# Fitting a minibinder to tetraacyldisaccharide 4'-kinase

How does a small protein cover an oily helix while also satisfying the polar loops nearby? That was the problem posed by this site on tetraacyldisaccharide 4'-kinase from Bacteroidota, where phenylalanines, leucines and isoleucines lie alongside charged side chains and exposed backbone. All structures and effects on binding described here were computed, and none was measured.

The target sequence, possibly one domain of the enzyme: MSYGRPYQVITREPWIPNKDHEILLVTGIANPGHLKKYLEEHFNGYDELSFSDHHIFTIDDLNYILKKFNQIQSPGKIMLTTEKDAVRLQKFSQQLRDLPVFVMPIQPVFLFNGENQFTRLITTFIQEFPDQS

The starting 94-residue binder: QKILKSKSLNLDFIQENGDIIYADIDANEYKDETTVDITLTTEDGEEYSETITYSNEDFEKYKNEIAEKVMKIILKMIPLLSNDPSGKIELKIR

At the outset, the binder's strands and second helix enclosed target Phe118, Ile122, Phe125, Ile126 and Phe129, while its Ile89 formed backbone hydrogen bonds with target Val109 and Leu111. Each step was compared with the parent, the best design up to that point. Residues belong to the binder unless marked as the target's.

## Step 1: asparagine in place of Ser8, serine in place of Ala27, glutamine in place of Asn64

The variant scored level with the parent. Strand residue 8 stayed peripheral, and Ser27 still lay against target Phe125 and Phe129. Helix residue 64 lost its hydrogen bond to target Gln127, suggesting that this bond was dispensable or compensated for.

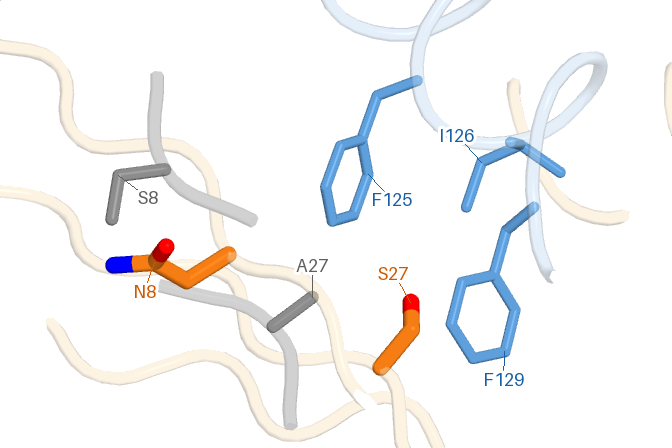
Ser27 and Asn8 near target Phe125, Ile126 and Phe129, with old side chains gray, new ones orange and target residues blue. These views use one predicted model apiece and draw its polar contacts as dashes; some don't hold up in repeat predictions, and the text doesn't count them.

## Step 2: tyrosine in place of Asn28, lysine in place of Glu29

Predicted affinity held steady. On the second strand, Tyr28 only grazed target Phe129, as asparagine had. Lys29 preserved the packing on target Phe129 and Pro130, which probably depends more on side-chain carbons than on charge.

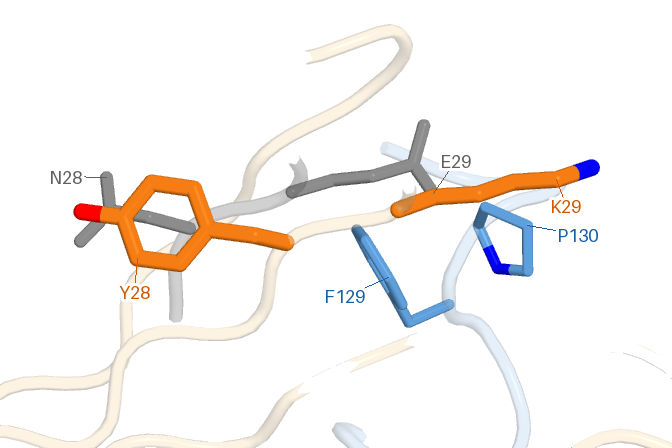
Lys29 and Tyr28 beside target Phe129 and Pro130.

## Step 3: arginine in place of Lys5, aspartate in place of Leu11, aspartate in place of Glu60

The modelled interface was no better or worse. On the first strand, Arg5 added a salt bridge to target Asp131, while Asp11 gave up leucine's hydrophobic contact with target Phe118. Helix residue 60 lost a marginal contact. Gains and losses may have cancelled.

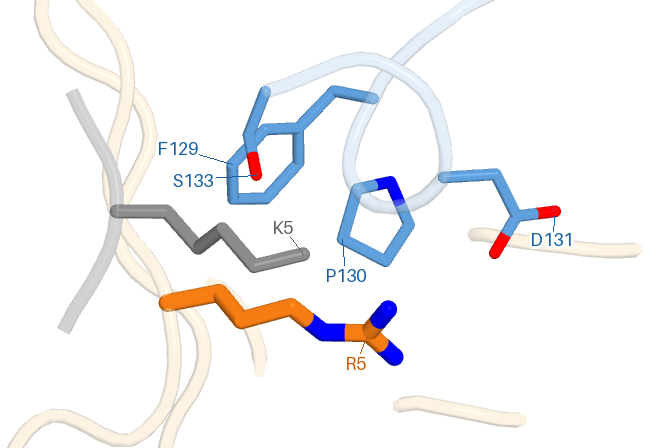
Arg5 with target Phe129, Pro130, Asp131 and Ser133.

## Step 4: threonine in place of Ser82, aspartate in place of Asn83

These loop substitutions were computed to be neutral. Thr82 brushed target Lys84 and Ile106. Asp83 bonded to target Asn31 through the backbone and formed a salt bridge with target Lys84, but nearby target Asp53, also negative, may have offset that attraction.

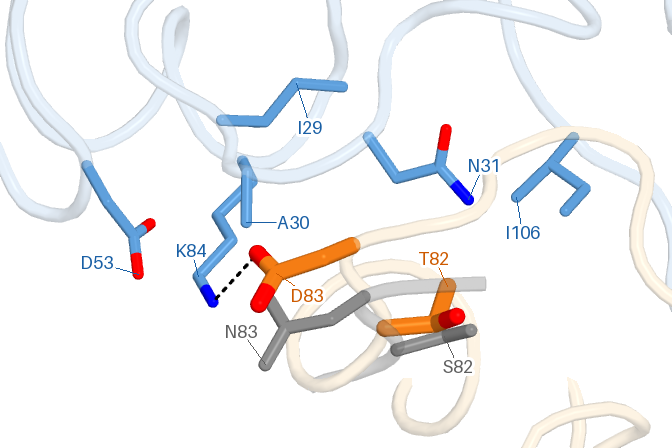
Asp83 and Thr82 near target Asn31, Asp53, Lys84 and Ile106, with the old binder overlaid on the new pose.

## Step 5: serine in place of Ile66, asparagine in place of Leu91

Predicted binding hardly moved. Helix residue 66 lost most of its contact with target Ile126, though Val36 now packed there. On the last strand, Asn91 exchanged packing on target Gln117 and Phe118 for a hydrogen bond to that glutamine and contact with target Phe110. Such replacements may explain why losing two hydrophobic side chains was tolerated.

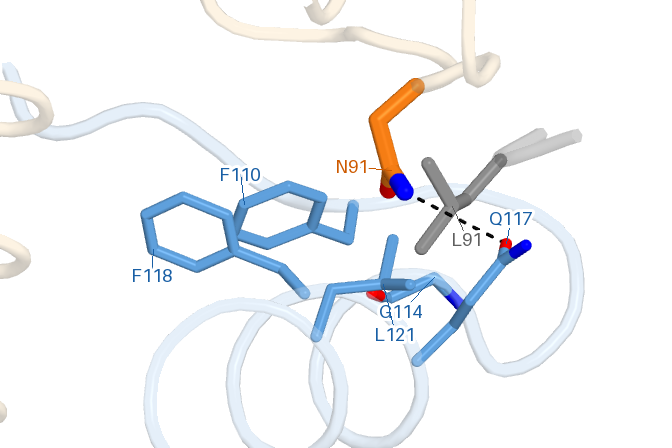
Asn91 among target Phe110, Gln117 and Phe118.

## Step 6: glutamine in place of Asn28, valine in place of Ile74, isoleucine in place of Lys88

Again the design scored alongside the parent. Gln28 remained peripheral, and the smaller Val74 still reached target Phe118 from the helix. Loop residue 88 shifted its packing from target Leu111 to Phe110 and made backbone bonds with target Val109 and Leu111, while Gly87 lost its own.

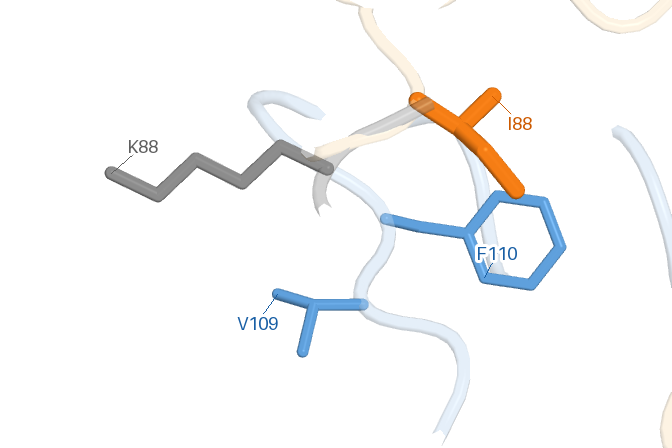
Ile88 with target Val109 and Phe110, the old binder overlaid on the new pose.

## Step 7: glutamine in place of Glu29, arginine in place of Lys88, valine in place of Glu90

No change in affinity was predicted, so the starting design remained the parent. Gln29 and Arg88 kept their predecessors' contacts. On the last strand, Val90 touched target Leu111 as well as Phe112, without evident benefit.

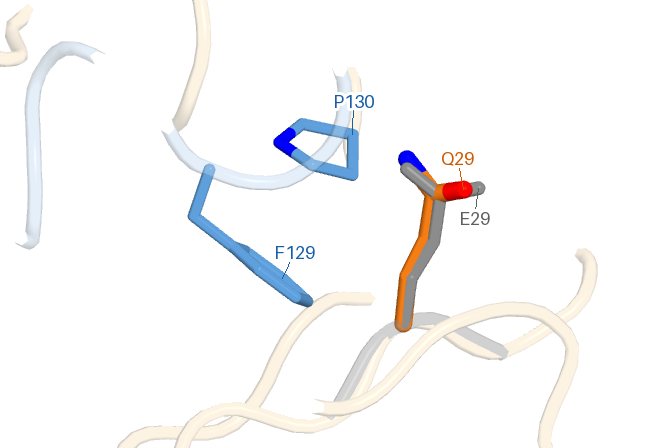
Gln29 against target Phe129 and Pro130, the old binder overlaid on the new pose.

## Step 8: aspartate in place of Asn83, alanine in place of Pro85, valine in place of Ile93

The modelled interface improved, and this design became the parent. Asp83 again paired with target Lys84, and Val93 kept the contact with target Leu121. Where Pro85 had only skimmed target His34, Ala85 packed against target Pro32 and Leu35 and made backbone hydrogen bonds with target Tyr3 and Asn31.

Alanine has the backbone NH that proline lacks, and it restricts a loop less. Since Asp83 had brought no gain in step 4, Ala85 was a plausible contributor, although it was never tested alone.

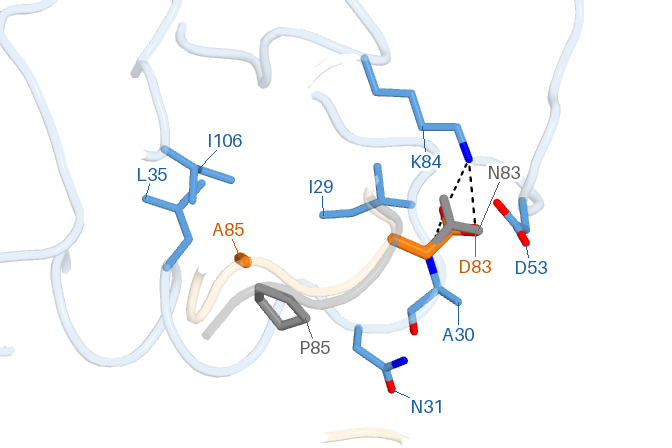
Asp83 and Ala85 near target Ala30, Asn31, Leu35, Asp53 and Lys84, the old binder overlaid on the new pose.

## Step 9: phenylalanine in place of Ser6, threonine in place of Ser82

Predicted affinity rose, and both substitutions were carried forward. Strand residue 6 still made only glancing contact with target Phe129 and Ser133. Thr82, with its extra methyl group, packed against target Ile106, as Pro79 now did too. Threonine had been part of the neutral step 4, so either Phe6 contributed or the remodelled loop made threonine useful.

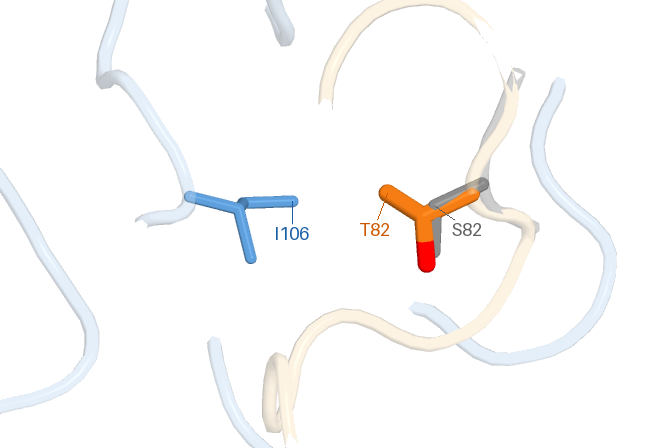
Thr82 beside target Ile106.

## Step 10: lysine in place of Glu29, valine in place of Ile74, arginine in place of Glu90

This combination scored below the parent. All three positions kept their partners, including target Phe112 for Arg90, though Leu91 lost contact with target Phe110. The contacts explained little. Lys29 and Val74 had been tolerated earlier, casting some suspicion on Arg90 or the combined charge reversals.

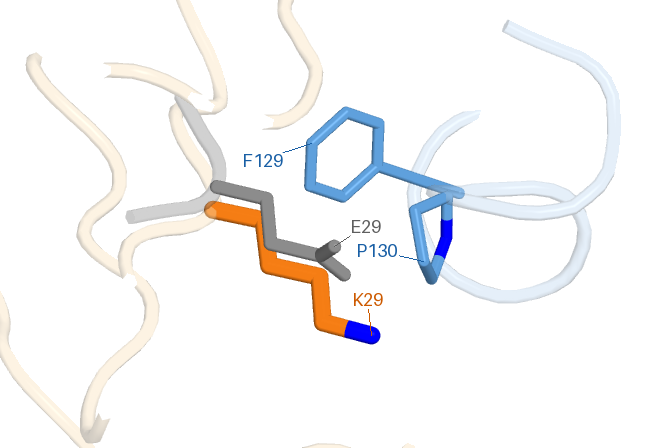
Lys29 against target Phe129 and Pro130.

## Step 11: glutamine in place of Asp83, methionine in place of Gly87

The pair was predicted to impair binding. Gln83 hydrogen-bonded to target Asp53 but gave up the salt bridge to target Lys84. Met87 added packing along target Ile106, Gln107 and Pro108, while Ala85 lost its bond to target Tyr3. The loop may have needed aspartate's charge or glycine's flexibility more than extra contact.

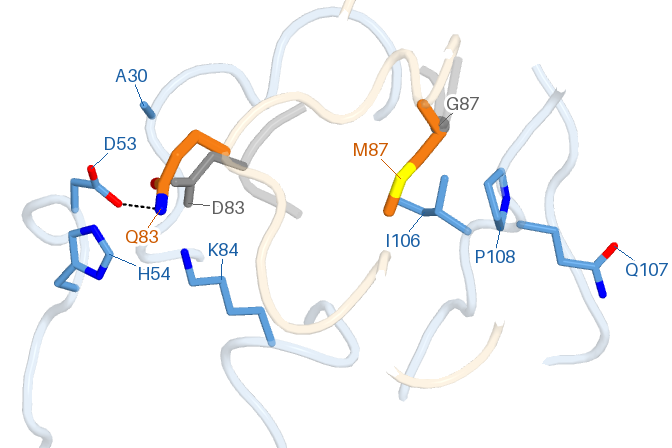
Gln83 and Met87 with target Asp53, Lys84, Ile106, Gln107 and Pro108.

## Step 12: leucine in place of Asn28, valine in place of Ile74

The modelled interface was essentially unchanged, and the parent stayed. Leu28 was as peripheral as asparagine, and Val74 retained its contact with target Phe118. Valine therefore looked an unlikely sole cause of the decline in step 10.

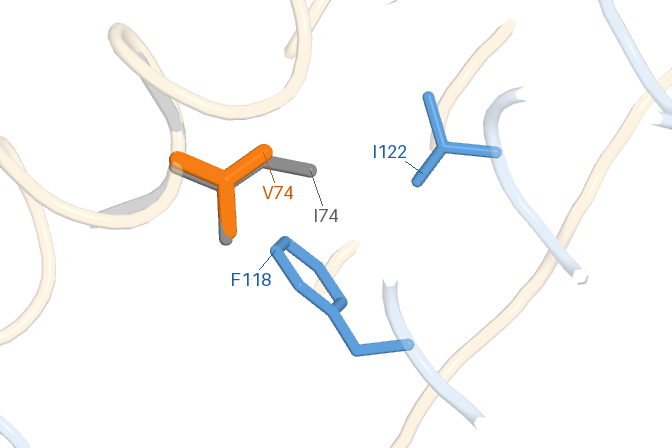
Val74 near target Phe118 and Ile122.

## Step 13: lysine in place of Glu29, glutamate in place of Tyr48, arginine in place of Glu90

Predicted affinity fell. Lys29 and Arg90 packed as the glutamates had, strand residue 48 lost its faint contact with target Val87, and Asp44 stopped packing on target His54. The same two charge reversals had now accompanied two declines, hinting at an electrostatic cost.

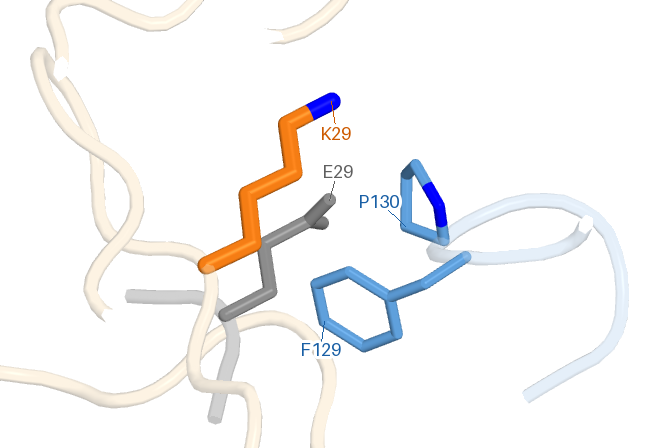
Lys29 alongside target Phe129 and Pro130.

## Step 14: methionine in place of Glu29, isoleucine in place of Met71, tyrosine in place of Asp84

These substitutions were computed to be unfavorable. Met29 kept its contacts, helix residue 71 still met target Phe118, Thr119 and Ile122, and loop residue 84 still met target Asn31. Ser86 lost a backbone bond to target Ser2, but the contacts offered no clear cause.

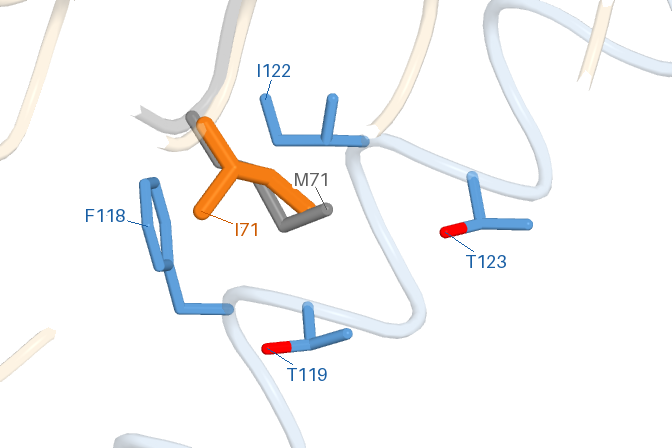
Ile71 facing target Phe118, Thr119, Ile122 and Thr123.

## Step 15: threonine in place of Lys63, tryptophan in place of Asp83

The modelled interface deteriorated. Lys63 had hydrogen-bonded to the backbone of target Ile126, Gln127 and Phe129 at the end of the target helix, where a positive charge is typically welcome. The shorter Thr63 only packed there. Trp83 spread over target Ile29, His54, Lys84 and Arg88 but could form no salt bridge. Either polar loss could have outweighed the added packing.

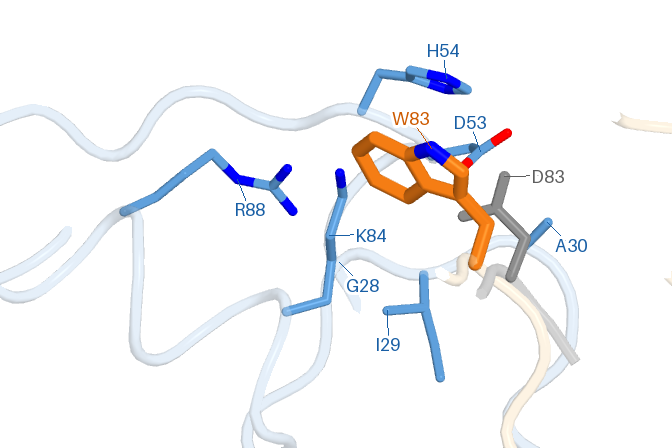
Trp83 among target Ile29, His54, Lys84 and Arg88.

## Step 16: serine in place of Phe6, asparagine in place of Asp83, proline in place of Ala85

Restoring these starting residues scored far below the parent. Ser6 remained marginal, but Asn83 had no stable target contact, and Pro85 merely rested on target Asn31, losing alanine's backbone bonds and its packing on target Pro32 and Leu35. Neighboring Asp84 and Ser86 lost contacts too, suggesting that the loop worked as a unit.

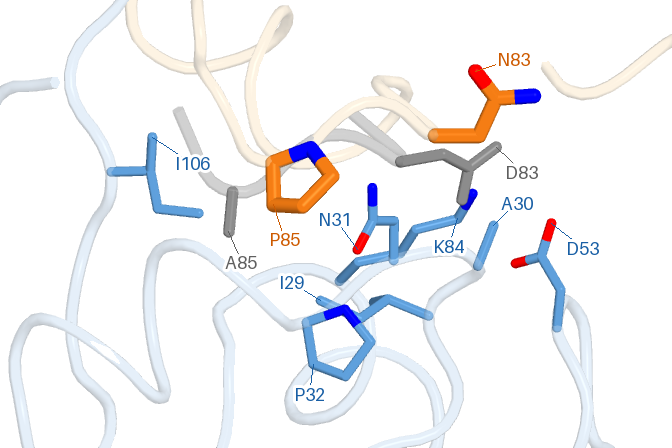
Pro85 and Asn83 near target Asn31, Pro32, Asp53 and Lys84.

## What this target wants from a binder

The best design came from step 9 and carried Phe6, Thr82, Asp83, Ala85 and Val93. It scored far above the start, with a confidently predicted interface.

Its sequence: QKILKFKSLNLDFIQENGDIIYADIDANEYKDETTVDITLTTEDGEEYSETITYSNEDFEKYKNEIAEKVMKIILKMIPLLTDDASGKIELKVR

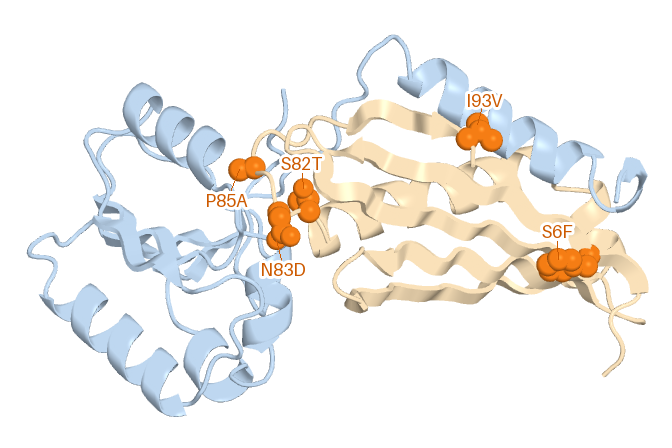
The final complex, with the target pale blue, the binder pale orange and side chains that differ from the start as orange spheres.

The predictions favored a hydrophobic core bordered by well-placed polar groups. Leu9, Phe13, Ile25, Phe59, Val70, Met71 and Leu75 covered the target's nonpolar face, although most were never varied. Lys63 capped the target helix, and Ile89 paired with the backbone of target Val109 and Leu111.

The strongest preference appeared in the loop: threonine at 82 against target Ile106, a carboxylate at 83 for target Lys84, and small, NH-bearing alanine at 85 beside target Asn31, Pro32 and Leu35. Position 28 accepted varied side chains, and valine could serve at 74.

The predictions argued against proline at 85, uncharged replacements at 83, methionine at 87, threonine at 63, and positive charges at both 29 and 90. Each was tested alongside other substitutions, so these cautions apply most firmly to the combinations tried.